**Edits to a nanobody at a tryptophan-rich site on MoaE**

Two exposed tryptophans dominate the site studied here, one on each side of a groove lined with charged residues. The target was MoaE from a Vulcanimicrobiota bacterium, a protein of molybdenum cofactor biosynthesis, and the binder was a nanobody. Structures and binding effects alike were computed, not measured, and would need confirmation at the bench.

Target, MoaE: MNSVLELVDIVYEPIDPGRLEATRRPCDGAAVTFFGRVRGYADDARSIAALSYESYEPMARAELGAIAREARERYGDVNVAIVHRVGDVLPGEISVGIVVSAAHRAAAFDACRYAIEEVKRRAPIWKKERYADGASAWKENSAP

Starting nanobody: EVQLVESGGGLVQAGGSLRLSCVASGINISGHALAWYRQPPGNERDWVATIVISRTFYADSVKGRFTVSRDNAKNTLYLQMNSLEPEDTATYYCWDFDAKIWGQGTLVTVSS

Predicted starting complex, target first:
Amino acid sequence: MNSVLELVDIVYEPIDPGRLEATRRPCDGAAVTFFGRVRGYADDARSIAALSYESYEPMARAELGAIAREARERYGDVNVAIVHRVGDVLPGEISVGIVVSAAHRAAAFDACRYAIEEVKRRAPIWKKERYADGASAWKENSAP
Amino acid sequence: EVQLVESGGGLVQAGGSLRLSCVASGINISGHALAWYRQPPGNERDWVATIVISRTFYADSVKGRFTVSRDNAKNTLYLQMNSLEPEDTATYYCWDFDAKIWGQGTLVTVSS
């Protein structure tokens, strides 16, 4: 039994913000939350019916864990929770949730920014946009 | 009828190279997300590499040695395997995420 508080997971069900927030420690005076949500419209204004996320889950979990560990190494005593949803995610639903908590706000912000950028850069998770007209297209992550 | 057919497997000595091909028929793979998997003897099918648009992803065990690519004009997915090790011995399968189909597999045996 250890006090390691990081939460990393790949899930098929809707992401529960409460699960992420439950990782905060009594010593943490600050928390930063990032939610990536599926937009209702693509950059070209087409209506989005869903995003379909695929992943190699064992490696995705390993990458999320590595990212959380790196954030702690870089930014000190932070607690990092990262959950990514795969499968079909509807407009407005959370595709990725990150909560970083720390004693003070600077570390929480820096670690959260690091975490989301590394998830987008490294995790073996890819997405297909499905449009209301029945068309679909695989998409790369947008620039920060 | 939609099919994926792998070829290019065979016996190769450790340190050698091999290029696998996966030819699609009955569908056009342009714009699809595609992957290679492998099944070592007596083990489960393991992910090797994925190509989506211009992005490629690799399992840690093959990173730096294997390169996934495609030729849309030939409707073909490729896996270039360099610096082969005995642990790479497996039946290699291609997978199409859009069509949700597997190929039949091609056997690669790496001898020491």

Residues are numbered sequentially along each chain shown, so antibody numbering schemes do not apply. The tryptophans are target Trp126 and Trp138. In the starting model, the nanobody's Ala33, Trp47, Thr50, Val52, Ile53, Phe57 and Phe97 packed around them. Its Asp98 formed a salt bridge with target Lys128 and a hydrogen bond with target Trp138, while Ser54 and Arg55 bonded to target Glu140 and to the backbone of target Arg121, respectively. Nanobody Asp60 lay near target Glu63, a pairing of like charges. All edits below are to the nanobody, and each design is compared with the parent, the best design up to that point.

1. This design combined four edits: glycine 31 to arginine, alanine 33 to tyrosine, phenylalanine 57 to tyrosine and alanine 59 to glutamate. Glycine 31 had only grazed target Trp138, against which alanine 33 packed. Phenylalanine 57 lay on target Pro124 and Trp126, and alanine 59 was at the margin of target Met59. The modelled interface deteriorated greatly, and the starting nanobody remained the parent. The model gave no reliable placement of the edited residues, so no new contacts can be described. Perhaps tyrosine was too large for the place of alanine 33, but the four edits were not separated.

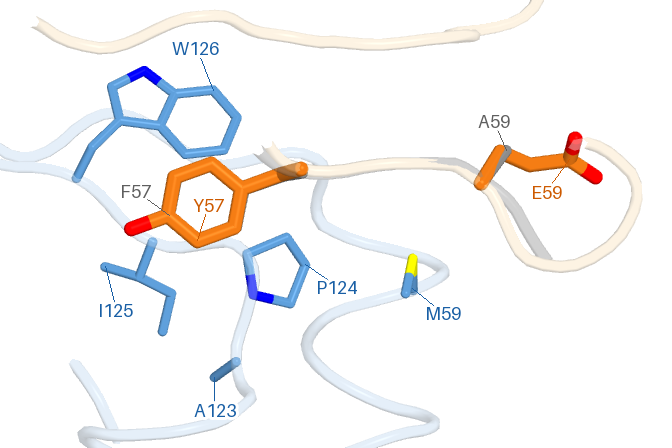
Close-up of phenylalanine 57 to tyrosine and alanine 59 to glutamate, laid onto the parent's pose, with the old side chains gray, the new ones orange and target residues Met59, Pro124 and Trp126 among those in blue. Only one of the repeated predictions is pictured each time, with dashes for its possible hydrogen bonds; the description keeps to bonds found in a majority of the models.

2. The next design carried alanine 33 to leucine, valine 52 to asparagine and phenylalanine 57 to tyrosine. In the parent, alanine 33 touched target Trp138, valine 52 packed between target Trp126 and Trp138, and phenylalanine 57 covered target Pro124 and Trp126. A large predicted gain followed, and this design became the parent. Leucine 33 now reached both tryptophans. The side chain of asparagine 52 bonded to the backbone of target Lys139, and tyrosine 57 kept its predecessor's contacts. Isoleucine 53 exchanged its packing on target Trp138 and Lys139 for a backbone hydrogen bond to target Glu140. The larger nonpolar surface of leucine probably helped, though the edits came together.

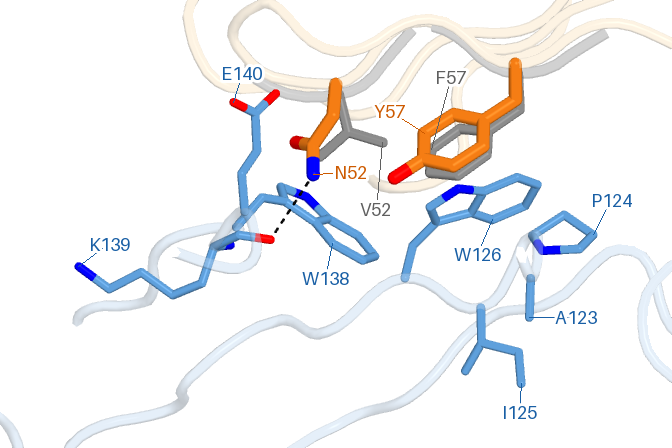
Close-up of phenylalanine 57 to tyrosine and valine 52 to asparagine, with target residues Pro124, Trp126, Trp138 and Lys139 among those drawn.

3. Here threonine 50 was changed to leucine, isoleucine 53 to methionine, tyrosine 57 to phenylalanine and aspartate 98 to phenylalanine. Threonine 50 packed on target Trp126, isoleucine 53 contacted target Glu140, and tyrosine 57 lay on target Pro124 and Trp126. Aspartate 98 held its salt bridge to target Lys128 as well as its bond to target Trp138. Predicted binding was severely reduced, and the parent was kept. The new side chains could not be placed with any certainty. A likely contributor was the loss of negative charge opposite Lys128, which phenylalanine cannot replace.

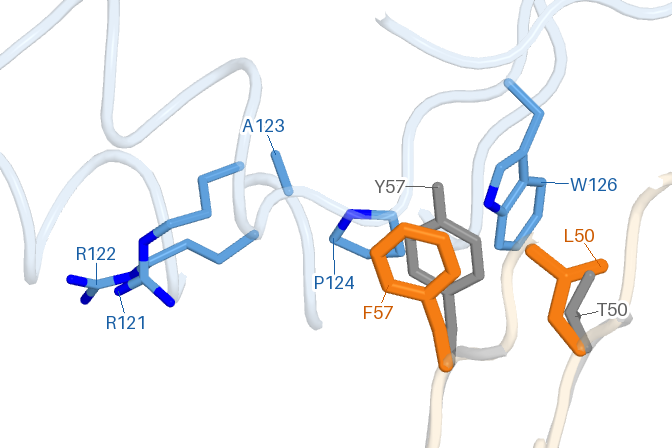
Close-up of tyrosine 57 to phenylalanine and threonine 50 to leucine, laid onto the parent's pose, with target residues Arg121, Pro124 and Trp126 among those drawn.

4. Four edits were made in this design: glycine 31 to threonine, isoleucine 53 to valine, arginine 55 to lysine and phenylalanine 97 to tyrosine. Glycine 31 was only marginally in contact with target Trp138, and isoleucine 53 bonded to and packed on target Glu140. Arginine 55 bonded to the backbone of target Arg121 and, through its own backbone, to Glu140. Phenylalanine 97 packed on target Glu54 and Trp126. The modelled interface improved plainly, and this design became the new parent. Valine 53 packed on target Trp138 and Glu140, lysine 55 kept both hydrogen bonds, and tyrosine 97 retained only Glu54. Leucine 33 also gained contact with Glu54, and asparagine 52 with Trp126. Some contacts were won and others lost, so they do not clearly explain the gain.

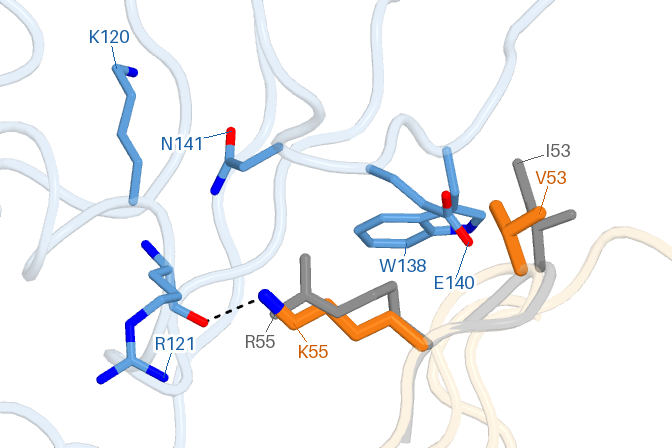
Close-up of arginine 55 to lysine and isoleucine 53 to valine, with target residues Arg121, Trp138 and Glu140 among those drawn.

5. Four positions were returned to their starting residues: threonine 31 to glycine, leucine 33 to alanine, asparagine 52 to valine and lysine 55 to arginine. Threonine 31 had slight contact with target Trp138, while leucine 33 spanned target Glu54, Trp126 and Trp138. Asparagine 52 packed on Trp126 and bonded to the backbone of target Lys139, and lysine 55 bonded to target Arg121 and Glu140. The result was a predicted loss, and the parent stood. Alanine 33 touched only Trp138, and valine 52 packed on both tryptophans without the bond to Lys139. Arginine 55 kept its bonds and added packing on Glu140. The smaller alanine probably cost nonpolar contact.

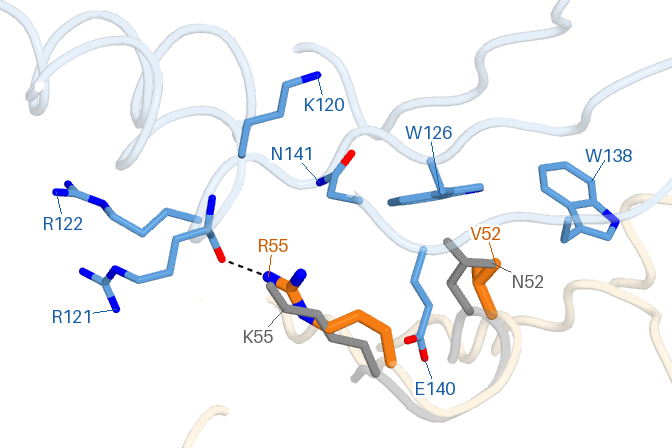
Close-up of lysine 55 to arginine and asparagine 52 to valine, with target residues Arg121, Trp126, Trp138 and Glu140 among those drawn.

6. The edits were leucine 33 to valine, asparagine 52 to tyrosine and tyrosine 57 to tryptophan. Leucine 33 packed on target Glu54 and both tryptophans, asparagine 52 on target Trp126 with its bond to Lys139, and tyrosine 57 on target Pro124 and Trp126. Predicted binding fell sharply, leaving the parent in place. No dependable new contacts emerged. Two of the edits added aromatic bulk to an already packed region, which may have crowded it.

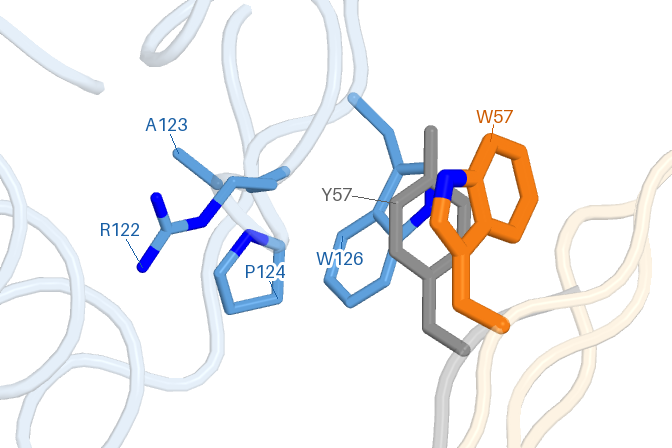
Close-up of tyrosine 57 to tryptophan, with target residues Arg122, Ala123, Pro124 and Trp126 drawn.

7. Tryptophan was introduced at three positions, replacing threonine 31, threonine 50 and aspartate 98, and serine 54 was changed to tyrosine. Threonine 31 skimmed target Trp138, and threonine 50 packed on target Trp126. Serine 54 made two hydrogen bonds to target Glu140, one through its backbone and one through its side chain, and aspartate 98 paired with target Lys128. The modelled interface deteriorated heavily, and the parent was retained. The modelled arrangement was too uncertain to read. Tryptophan 98 could not have supplied the charge that aspartate offered Lys128, a probable part of the loss.

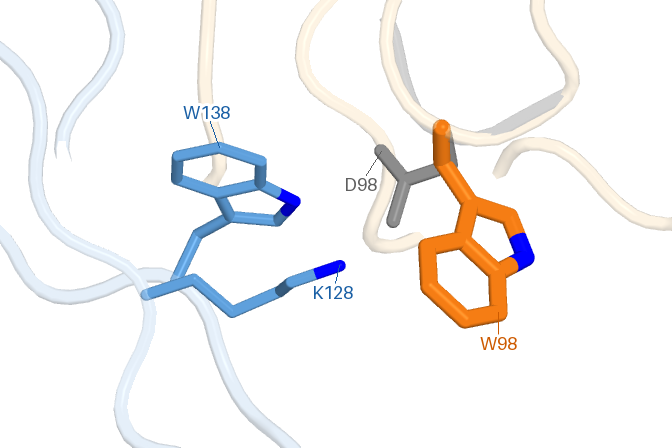
Close-up of aspartate 98 to tryptophan, laid onto the parent's pose, with target residues Lys128 and Trp138 drawn.

8. This design had leucine 33 to alanine, serine 54 to glutamate, tyrosine 57 to phenylalanine and tyrosine 97 to lysine. Leucine 33 contacted target Glu54, Trp126 and Trp138, and serine 54 bonded to target Glu140. Tyrosine 57 covered target Pro124 and Trp126, and tyrosine 97 packed on Glu54. There was a large predicted loss, and the parent did not change. The edited side chains had no trustworthy position. Glutamate 54 would probably have brought a second negative charge towards Glu140.

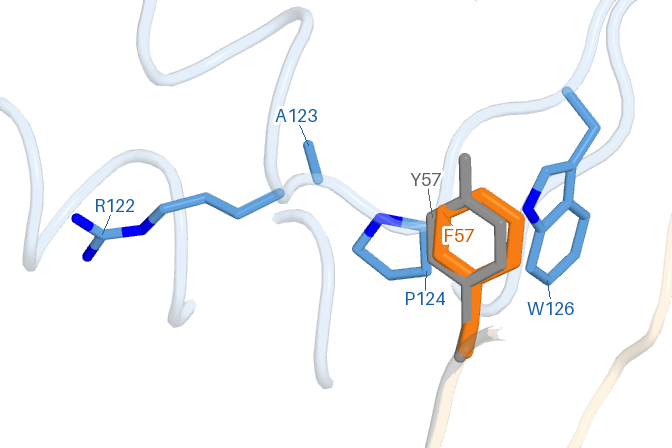
Close-up of tyrosine 57 to phenylalanine, laid onto the parent's pose, with target residues Arg122, Ala123, Pro124 and Trp126 drawn.

9. Histidine 32 was changed to phenylalanine, serine 54 to asparagine and tyrosine 57 to phenylalanine. Histidine 32 lay at the edge of target Trp138, serine 54 bonded twice to target Glu140, and tyrosine 57 packed on target Pro124 and Trp126. Predicted binding was reduced, though not drastically, and the parent was kept. Phenylalanine 57 preserved the earlier packing and phenylalanine 32 the slight contact. Asparagine 54 kept only the backbone bond to Glu140, and valine 53 lost Trp138. Asparagine, though also polar, is larger than serine and may have fitted less well beside Glu140.

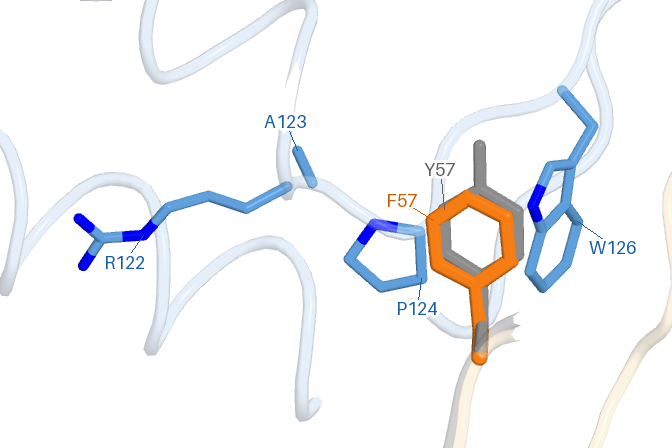
Close-up of tyrosine 57 to phenylalanine, with target residues Arg122, Ala123, Pro124 and Trp126 drawn.

10. The edits were threonine 31 to asparagine, leucine 33 to alanine, asparagine 52 to valine and valine 53 to aspartate. Threonine 31 made slight contact with target Trp138, and leucine 33 packed on target Glu54 and both tryptophans. Asparagine 52 bonded to the backbone of target Lys139, and valine 53 packed on Trp138 and target Glu140. The modelled interface worsened greatly, and the parent remained. Its new contacts could not be resolved. Aspartate 53 probably exchanged a nonpolar contact with Trp138 for a charge unsuited to it.

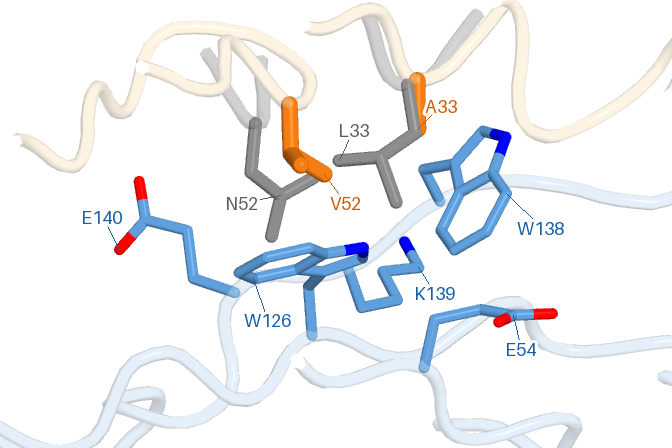
Close-up of asparagine 52 to valine and leucine 33 to alanine, with target residues Glu54, Trp126, Trp138 and Lys139 among those drawn.

11. Valine 53 was changed to arginine, tyrosine 97 to phenylalanine and aspartate 98 to glutamate. Valine 53 packed on target Trp138 and Glu140, tyrosine 97 on target Glu54, and aspartate 98 on Trp138 while bonding to it and to target Lys128. A large predicted loss resulted, and the parent was unchanged. Glutamate 98 kept the salt bridge and hydrogen bond but not the packing, and arginine 53 made only slight contact. Phenylalanine 97 gained both tryptophans, while leucine 33 lost Glu54 and asparagine 52 lost Trp126. The longer glutamate may have fitted less closely than aspartate.

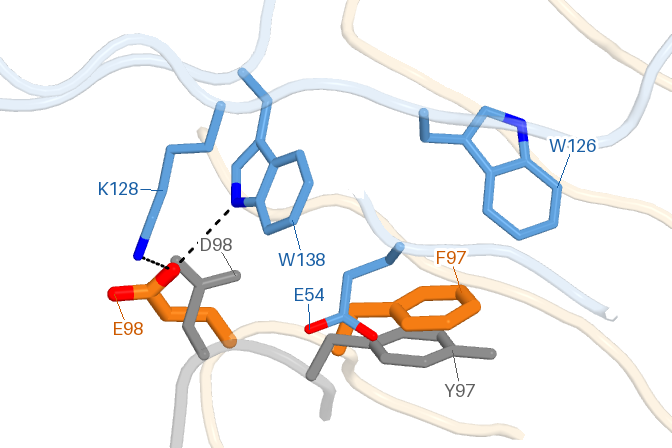
Close-up of aspartate 98 to glutamate and tyrosine 97 to phenylalanine, with target residues Glu54, Trp126, Lys128 and Trp138 drawn.

12. This design held threonine 50 to aspartate, tyrosine 57 to histidine, tyrosine 58 to alanine and aspartate 98 to tyrosine. Threonine 50 and tyrosine 57 both packed on target Trp126, tyrosine 57 also on target Pro124. Tyrosine 58 brushed target Met59, and aspartate 98 paired with target Lys128. Predicted binding was greatly reduced, so the parent was carried on. No new contact could be assigned with confidence. Tyrosine 98, being uncharged, could not have preserved the salt bridge, which probably contributed.

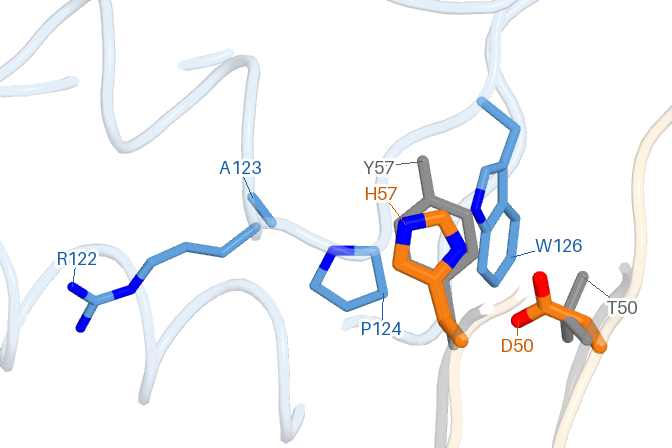
Close-up of tyrosine 57 to histidine and threonine 50 to aspartate, laid onto the parent's pose, with target residues Arg122, Ala123, Pro124 and Trp126 drawn.

13. Threonine 31 became arginine, threonine 50 methionine, valine 53 lysine and lysine 55 threonine. Threonine 31 barely met target Trp138, and threonine 50 packed on target Trp126. Valine 53 lay on Trp138 and target Glu140, and lysine 55 bonded to the backbone of target Arg121 and to Glu140. The outcome was another steep predicted loss, and the parent held. The model did not settle on a clear arrangement. Threonine 55 was probably too short to replace lysine's bond to Arg121.

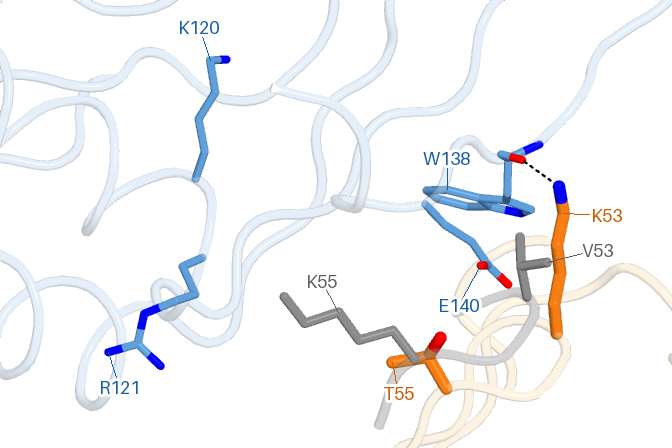
Close-up of lysine 55 to threonine and valine 53 to lysine, with target residues Lys120, Arg121, Trp138 and Glu140 drawn.

14. The edits were threonine 31 to valine, histidine 32 to glutamate, leucine 33 to methionine and tyrosine 97 to aspartate. Threonine 31 and histidine 32 both sat at the fringe of target Trp138. Leucine 33 packed on target Glu54, Trp126 and Trp138, and tyrosine 97 on Glu54. The modelled interface deteriorated markedly, and the parent was kept. Its contacts were left undefined. Aspartate 97 probably placed a negative charge near that of Glu54.

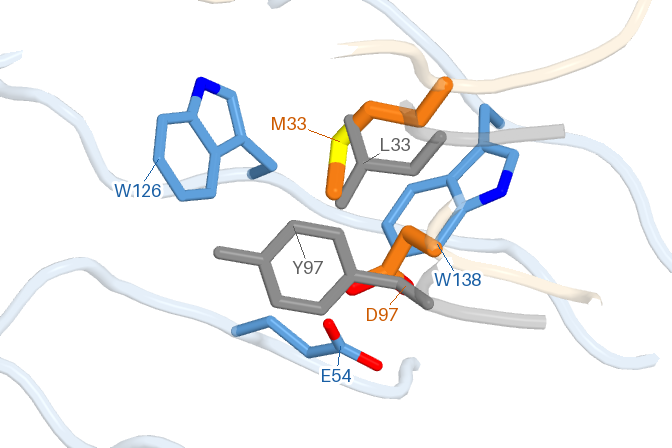
Close-up of leucine 33 to methionine and tyrosine 97 to aspartate, with target residues Glu54, Trp126 and Trp138 drawn.

15. Phenylalanine replaced asparagine 52, serine 54 and tyrosine 97. Asparagine 52 packed on target Trp126 and bonded to the backbone of target Lys139, serine 54 bonded twice to target Glu140, and tyrosine 97 packed on target Glu54. Predicted binding was strongly reduced, and the parent was not replaced. Phenylalanine 52 spread over Trp126, Trp138, Lys139 and Glu140, and phenylalanine 97 added Trp126. Phenylalanine 54, however, made only marginal contact with Glu140, and lysine 55 lost its backbone bond there. Phenylalanine's nonpolar side chain could not replace the lost polar bonds, a likely reason why wider packing did not help.

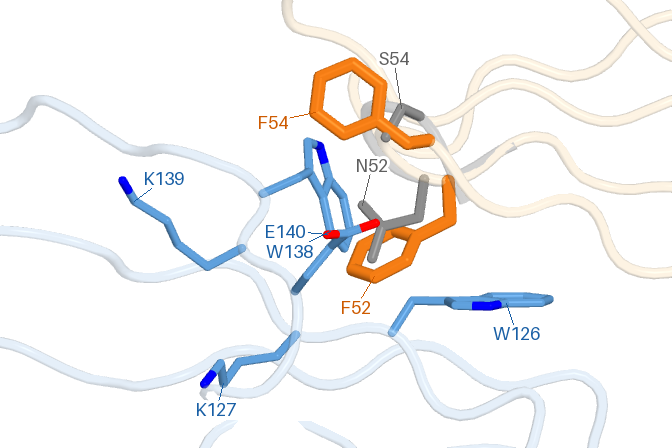
Close-up of asparagine 52 to phenylalanine and serine 54 to phenylalanine, with target residues Trp126, Trp138, Lys139 and Glu140 among those drawn.

The best design overall was therefore the one formed in paragraph 4, with a large predicted gain over the starting nanobody. It differed from it by threonine 31, leucine 33, asparagine 52, valine 53, lysine 55, tyrosine 57 and tyrosine 97.

Final nanobody: EVQLVESGGGLVQAGGSLRLSCVASGINISTHLLAWYRQPPGNERDWVATINVSKTYYADSVKGRFTVSRDNAKNTLYLQMNSLEPEDTATYYCWDYDAKIWGQGTLVTVSS

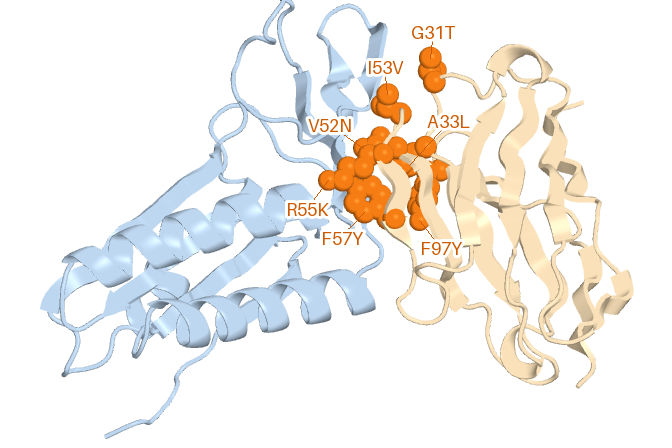
The whole final complex, with the target pale blue, the nanobody pale orange and the side chains that differ from the start shown as orange spheres.

Taken together, the predictions favored a binder that met target Trp126 and Trp138 with fitted nonpolar side chains and surrounded them with specific polar bonds. Every design combined several edits, so these lessons concern positions in context. At nanobody position 33, leucine was favored; alanine, valine, methionine and tyrosine appeared only in losing designs. Position 50 favored small threonine against Trp126, since leucine, methionine, tryptophan and aspartate all accompanied large losses. Position 53 favored valine over charged residues of either sign.

The polar positions were equally demanding. Position 98 favored aspartate, for its charge opposite target Lys128 and probably also its size, as even glutamate fell in a losing design. Position 52 favored asparagine, which reached the backbone of target Lys139, and position 54 favored serine beside target Glu140. At position 55, a long basic side chain reached the backbone of target Arg121; lysine was in the best design, but its advantage over arginine was not isolated. Tyrosine was retained at 57 and 97, although phenylalanine made similar or wider contacts, so the value of the hydroxyl group remains unclear. The benefit of threonine 31 is also unresolved.

The predictions advised against added bulk at packed positions, against giving up polar bonds for broader aromatic contact, and, more tentatively, against new acidic groups near target Glu54 and Glu140. Asp60, close to target Glu63, was never edited and remains an open question.